# Reshaping a minibinder against a CopG-family protein

The target is a ribbon-helix-helix protein of the CopG family from Brevundimonas sp. SPF441. Its binding site is mostly helical, with a hydrophobic patch bordered by charged and polar side chains.

Target sequence: MSDKTHANVAARLPQSVIAGLKAEREALGLRSVSAVVERRLQRCVANGFAAGISRQPLSGSRVDLAFKRHFVDALKEIAKDQQADLGSLIYSATADLRAPSRLEGVSTRSHLSADLSGARAA

Starting binder, 89 residues: SLKKKLLRFYRRYSRIFAKFEKEEEDEELKKQIKRNKKGFEILLLNLADAIEDGDEKEFLLKLDDAEKILDQQFKDFLERRRERKKKKQ

This is the structural model for those sequences.
């Protein structure tokens, strides 16, 4: 991509989160994992990360993502205002991806996952 | 057209945000409405990007998501306001 309108950002994500993002990409028919993450970031950005921001795990795998520069600029502003880093915003937007399916009791998890994904649409 | 859909989205939610900003008296909720308004502005730019890129599928997906998110946010704001008025009485 030789397009100057995009910027690269990185996050450290657990392998279970990465696997979930890839599966979501396929299920939604999106062009890239970056598009999946962008969609999830949109939900969090909508209320300024009201569910909070969790620190990205040091043990996570580095994932490089590309977004429109103005969207990266907006994320940087949010990170600055909330004294967080971009990787942690990305982690927080994707962290409601469960580890494998043993955590799929949706109705019983409302208070556990809502803290990390407050922008998720009902 | 996609631009027409975006304009309708902008007009609808700008009007709703303006009403909530004007009417809300609780300081904590005022702060949250301001954060949500900034979020709304970012969502608008992302939708405009999808139009500029000619990606109709992405635009429609993002628009549907944004509308559901915003509708739920305002529903939640109304419920918090209603609960606060009950306690005041």
């Amino acid at each position: 991509m030789s397009d100057k309108t995009h910027a690269n950002v990185a996050a450290r994500l657990p392998q279970s989160v990465i696997a979930g993002l890839k599966a979501e990409r396929e299920a939604l028919g999106l062009r890239s994992v970056s598009a999946v993450v962008e969609r999830r970031l949109q939900r969090c950005v909508a209320n300024g990360f009201a569910a909070g921001i969790s620190r990205q795990p040091l043990s996570g795998s580095r994932v490089d993502l590309a977004f429109k520069r103005h969207f990266v600029d907006a994320l940087k502003e949010i990170a600055k205002d909330q004294q967080a880093d971009l990787g942690s915003l990305i982690y927080s937007a994707t962290a409601d991806l469960r580890a494998p399916s043993r955590l799929e009791g949706v109705s019983t998890r409302s208070h556990l996952s809502a803290d990390l994904s407050g922008a998720r649409a009902a | 057209s996609l631009k027409k859909k975006l304009l309708r989205f902008y007009r609808r939610y700008s009007r709703i945000f303006a009403k909530f900003e004007k009417e809300e008296e609780d300081e904590e909720l005022k702060k949250q409405i301001k954060r949500n308004k900034k979020g709304f502005e970012i969502l608008l730019l992302n939708l405009a990007d999808a139009i500029e890129d000619g990606d109709e599928k992405e635009f429609l997906l993002k628009l549907d998501d944004a509308e559901k998110i915003l509708d739920q946010q305002f529903k939640d704001f109304l419920e918090r306001r209603r609960e606060r008025k009950k306690k005041k009485q």

The binder's second helix sets I42 against target V45, F71 and A74, with D49 reaching target H70. From the third helix, K62 and D65 form salt bridges with target E38 and R39, respectively. None of these binders has been made or tested; all structures and binding effects are computed.

## K62E and I69R

In the K62E/I69R mutant, predicted binding is greatly diminished. The variant has no reliable pose, so we can reason only from the old contacts. Position 62 faces target E38 and position 69 rests against target R43, so each mutation probably brings like charges together. The starting design remains the parent sequence.

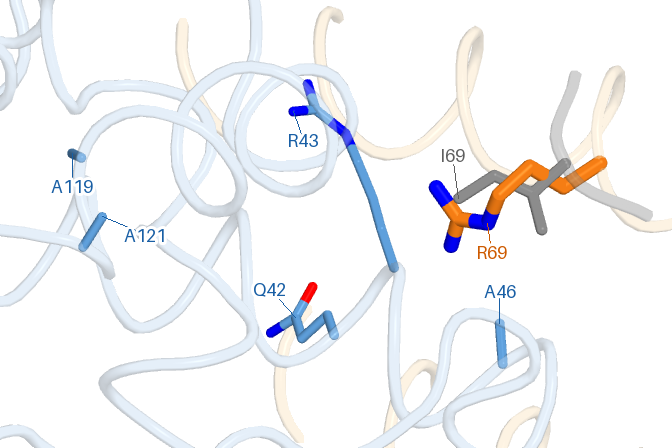
I69R near target Q42, R43 and A46, with the old side chain gray, the new one orange and target residues blue. Each close-up shows one of several predicted models, with close polar atoms joined by dashes; the text goes by what most predictions agree on, which may be fewer bonds.

## L45R and E58Y

Think of L45R with E58Y as a predicted upgrade to binding. Binder E58 pairs with target R31 but sits close to the acidic target E38. In a shifted pose, the tyrosine lies against target L30, A35 and E38, hydrogen-bonding to E38 and the A35 backbone. Position 45 loses its contact with target H70. Relief of repulsion is a plausible explanation, though neither mutation is isolated. Both are carried forward.

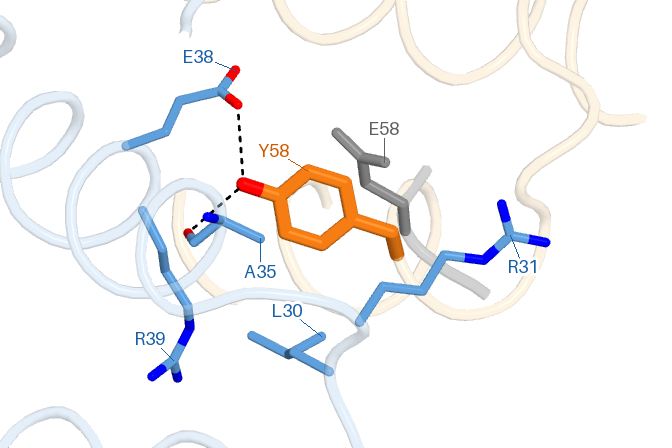
E58Y among target L30, R31, A35 and E38.

## L43V and A50D

Bearing L43V and A50D, the binder is expected to bind more strongly. The contacts don't explain why: valine touches target Q42 and A46 just as leucine does, and D50 brings negative charge near target E38. Elsewhere, binder R35, K62 and D65 gain packing while other contacts disappear. Both mutations join the parent sequence, in which R45 now reaches target H70.

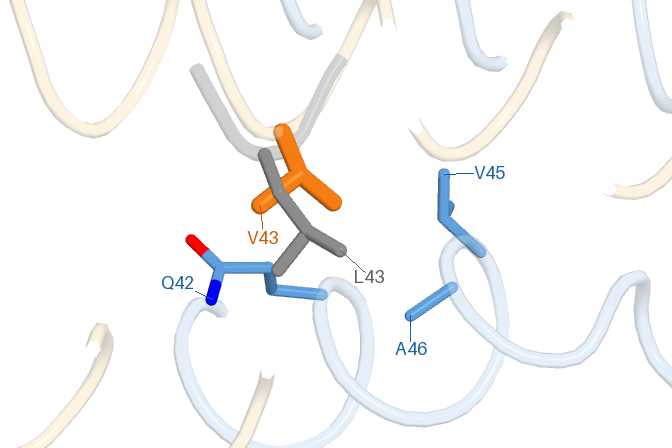
L43V beside target Q42, V45 and A46.

## V43I and D53W

Where V43I and D53W are made, modelled affinity is about preserved. Isoleucine keeps the valine's partners. Tryptophan trades a salt bridge with target K68 for packing against target H6 and K68. The pose moves and binder D50 pairs with that lysine instead, which may compensate. Neither mutation is kept.

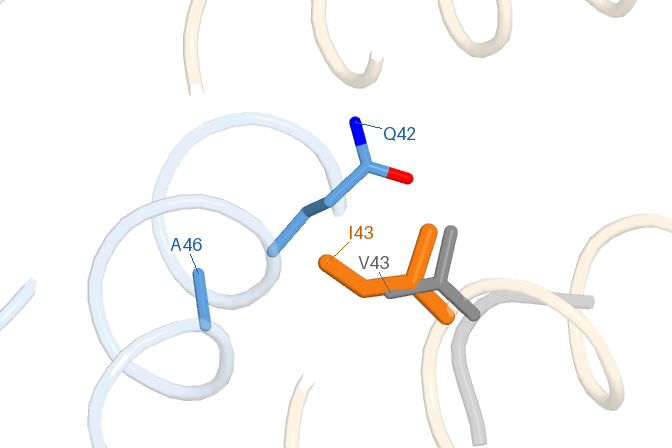
V43I beside target Q42 and A46, with the old binder superposed on the new pose.

## Q32L and G39N

The Q32L/G39N complex is computed to be about as tight as that of the parent sequence. Binder Q32 only grazes target N47 and G48, and leucine finds no lasting partner. N39 adds packing and a backbone hydrogen bond at target V45, perhaps offset by the cost of desolvating its amide. The parent sequence stands.

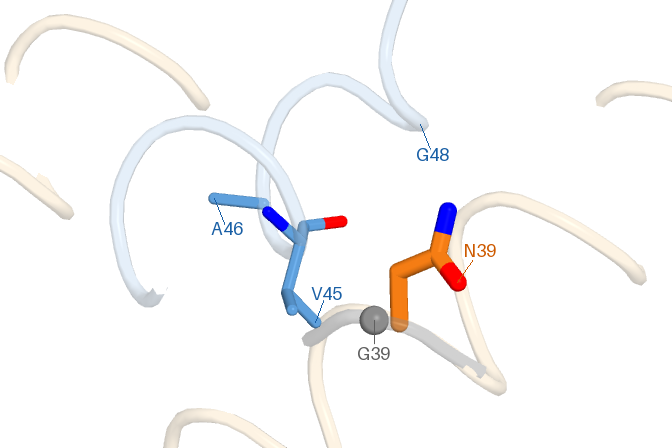
G39N near target V45, A46 and G48.

## D49E and L61F

Against the parent sequence, D49E with L61F is predicted to leave a poorer binder. E49 retains the hydrogen bond to target H70 and reaches target K68, while F61 adds target L28 and L112 to its contact with R39. Binder K57, however, loses its hydrogen bond to the target L28 backbone, so the larger side chains may displace their neighbours. The pair is dropped.

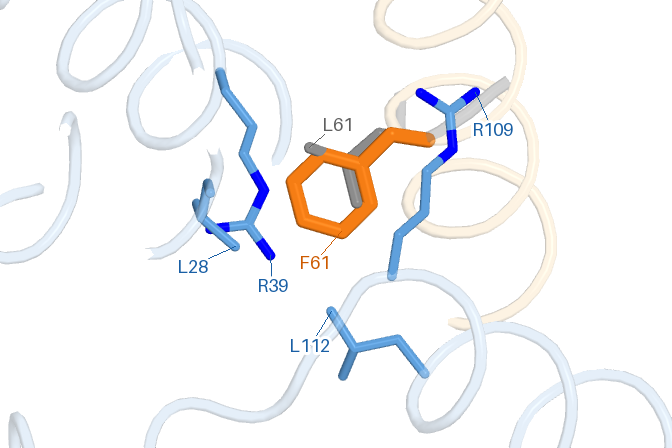
L61F among target L28, R39 and L112, with the old binder superposed on the new pose.

## V43R and R45H

In the V43R/R45H mutant, predicted binding is essentially preserved. R43 keeps target Q42 but lets go of A46, while H45 adds a hydrogen bond to target H70. The changes may cancel or may both matter little, and neither is adopted.

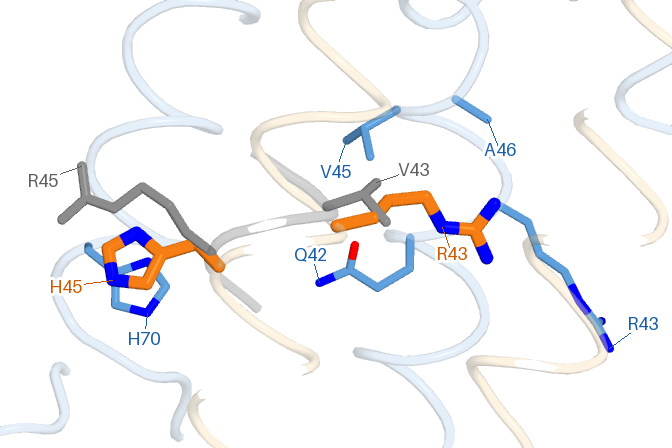
V43R and R45H with target Q42, A46 and H70.

## D49N and D55N

Think of D49N with D55N as roughly neutral for predicted binding. N49 hydrogen-bonds to target H70 as the aspartate does, and N55 gives up the salt bridge to target R31. Neither charge appears essential. The parent sequence is unchanged.

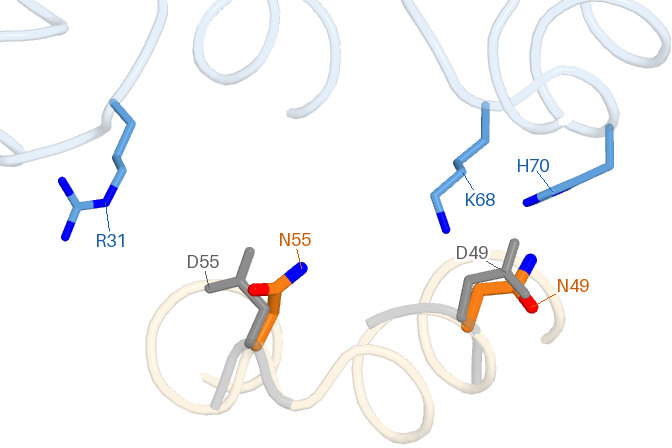
D49N and D55N with target R31, K68 and H70.

## I42M and D65S

Bearing I42M and D65S, the binder is expected to bind far less strongly. Methionine keeps target V45 and A74 but exchanges F71 for I78. Serine loses the salt bridge to target R39, and binder L61 leaves that arginine too. A flexible chain may fill the hydrophobic patch less well than branched isoleucine, but this variant cannot apportion the loss. Both are discarded.

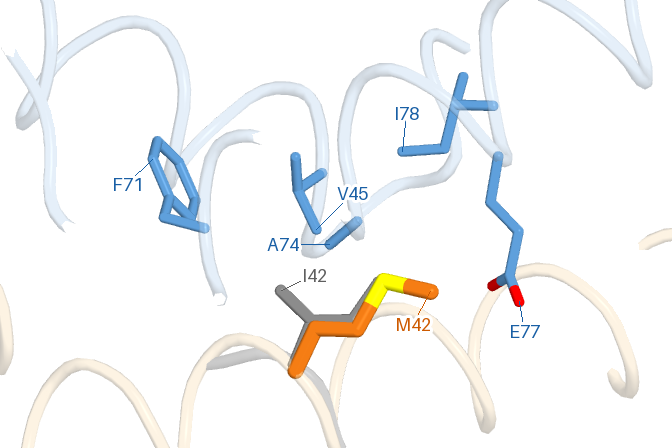
I42M among target V45, F71, A74 and I78.

## G39N and K62A

Where G39N and K62A are made, computed affinity holds about level. N39 again bonds to the target V45 backbone, while alanine gives up the lysine's salt bridge to target E38 and most of its packing. That bridge seems dispensable here, possibly because binder D50 also turns from target E38 toward K68. Neither mutation is retained.

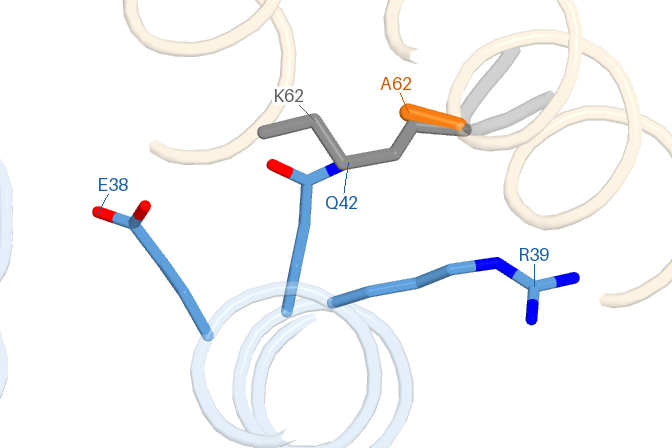
K62A opposite target E38, R39 and Q42.

## Y58K and D65S

The Y58K/D65S complex is modelled as about as tight as that of the parent sequence, which stays in place. K58 still lies along target L30 and A35 and forms a salt bridge with E38. S65 touches target R39 and R43 without an ion pair. Its tolerance here points toward I42M in the earlier loss, unless K58 is compensating.

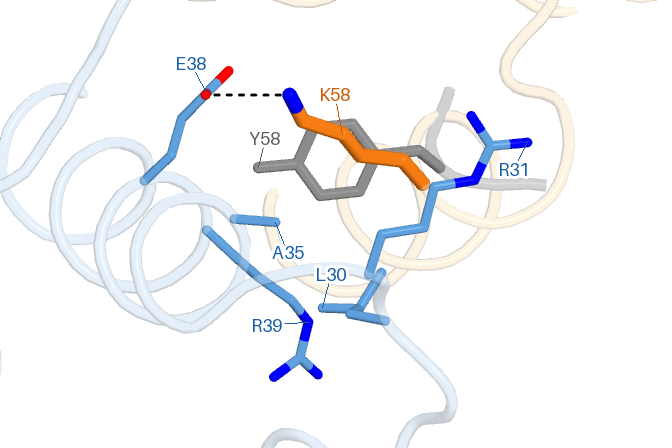
Y58K beside target L30, A35 and E38.

## N46Y and L70M

Against the parent sequence, N46Y with L70M is predicted to leave a much poorer binder. Binder N46 nestles against target F71; tyrosine keeps that contact, reaches target Q42 and hydrogen-bonds to target E38. The pose shifts, and binder K62 loses its salt bridge. Position 70 gives up only a glancing contact with target A46, so crowding at binder position 46 is the likelier cause. Neither is kept.

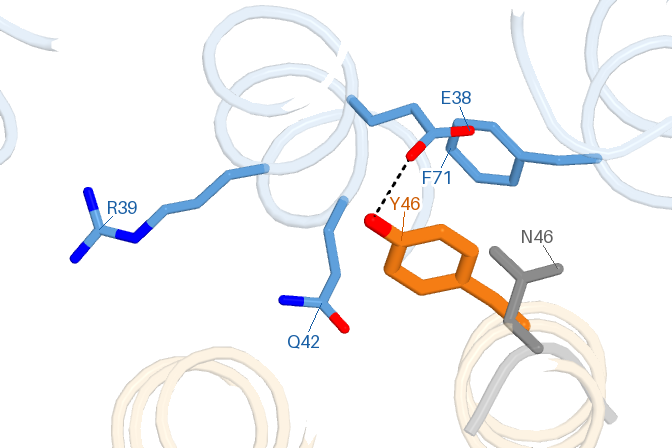
N46Y among target E38, Q42 and F71, with the old binder superposed on the new pose.

## Q32F and Y58A

In the Q32F/Y58A mutant, predicted binding is roughly preserved. F32 makes no stable contact, and A58 merely brushes target L30, losing the tyrosine's hydrogen bonds. The earlier gain may therefore owe more to removing glutamate than to adding a ring, although L45R could also contribute. The parent sequence continues.

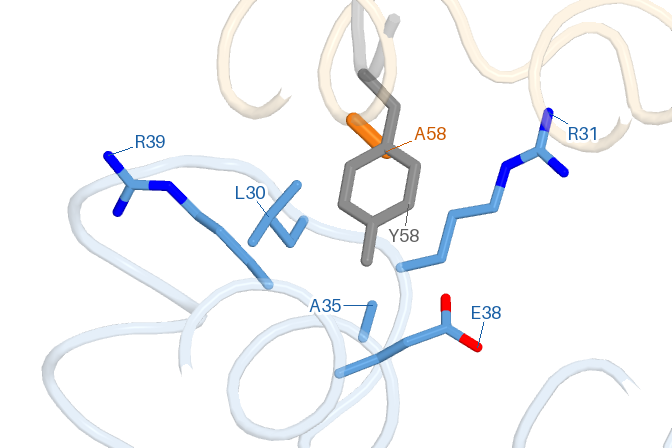
Y58A near target L30, A35 and E38.

## N46D and D65S

Think of N46D with D65S as a large predicted downgrade. D46 loses contact with target F71 and puts a carboxylate near target E38. S65 leaves target R39 and hydrogen-bonds to R43. Since D65S is tolerated alongside Y58K, suspicion falls mainly on the new charge at position 46. Both mutations are dropped.

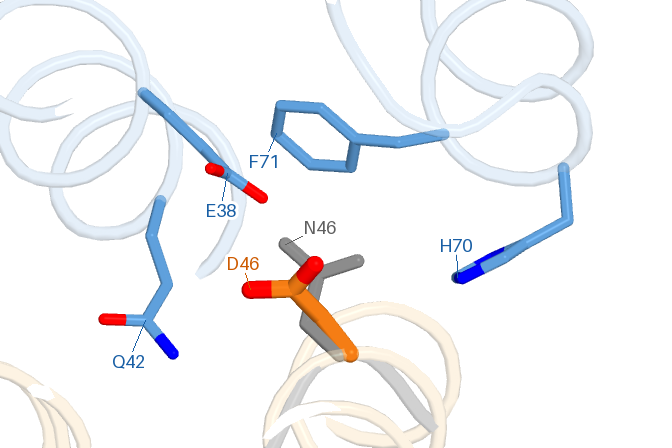
N46D near target E38, Q42 and F71.

## N46G and K62A

Bearing N46G and K62A, the binder is expected to bind less strongly. Glycine loses target F71, and alanine again loses target E38. K62A is tolerated alongside G39N, which suggests that the glycine is costly, through lost packing or a less stable helix. The variant is set aside.

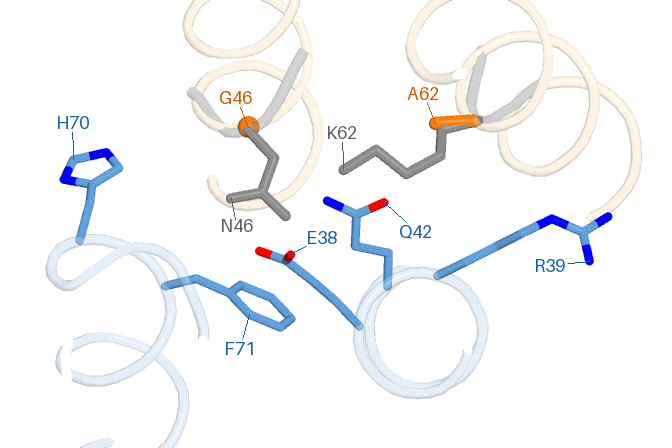
K62A and N46G with target E38, Q42 and F71.

## V43T and D49S

Where V43T and D49S are made, predicted affinity is about preserved. Threonine, shaped like valine but more polar, keeps target Q42 and loses A46. S49 hydrogen-bonds to target K68 instead of H70, apparently a fair exchange. Neither is carried forward.

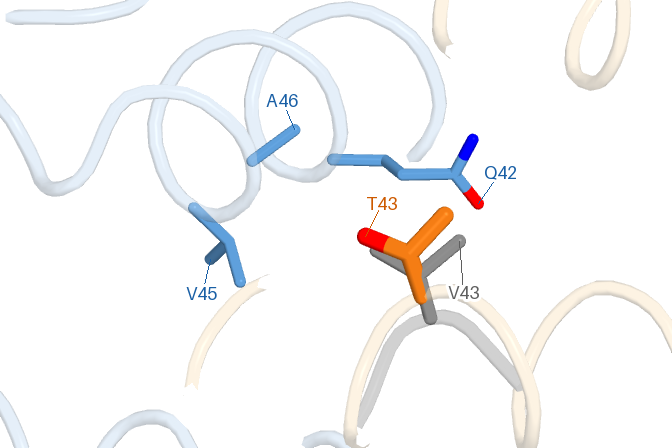
V43T beside target Q42, V45 and A46.

## The final design and what the target wants

The best predicted binder carries L43V, L45R, A50D and E58Y, and its interface is confidently modelled.

Final sequence: SLKKKLLRFYRRYSRIFAKFEKEEEDEELKKQIKRNKKGFEIVLRNLADDIEDGDEKYFLLKLDDAEKILDQQFKDFLERRRERKKKKQ

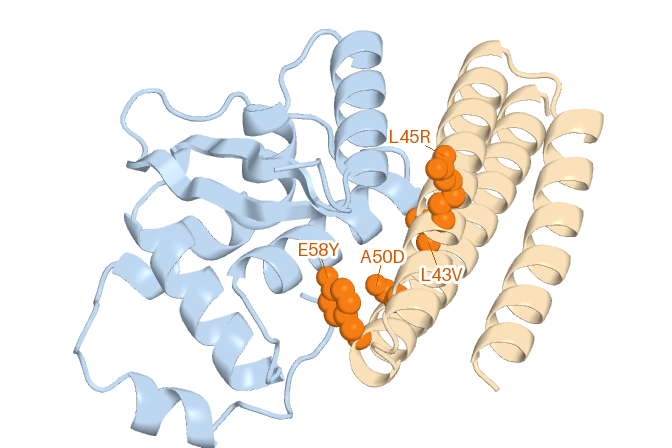
The final complex, with the target pale blue, the binder pale orange and the mutated side chains as orange spheres.

The predictions favor a closely fitted centre: isoleucine at binder position 42 against target V45, F71 and A74, and a compact, neutral asparagine at 46 beside target F71. Every variant changing either fares worse, though always with a second mutation present.

Near target E38, they favor a non-acidic residue at binder position 58, where tyrosine, lysine and alanine all appear acceptable. Binder D50 shows that some nearby negative charge is tolerated. Aliphatic L61 and I69 suit the stems of target R39 and R43, while binder positions 32, 39, 43, 53 and 55 look permissive.

The changes to avoid are methionine at 42; a large ring, an acid or glycine at 46; enlarging 49 and 61 together; and combining an acid at 62 with a base at 69. Extra contacts alone do not reliably improve predicted binding.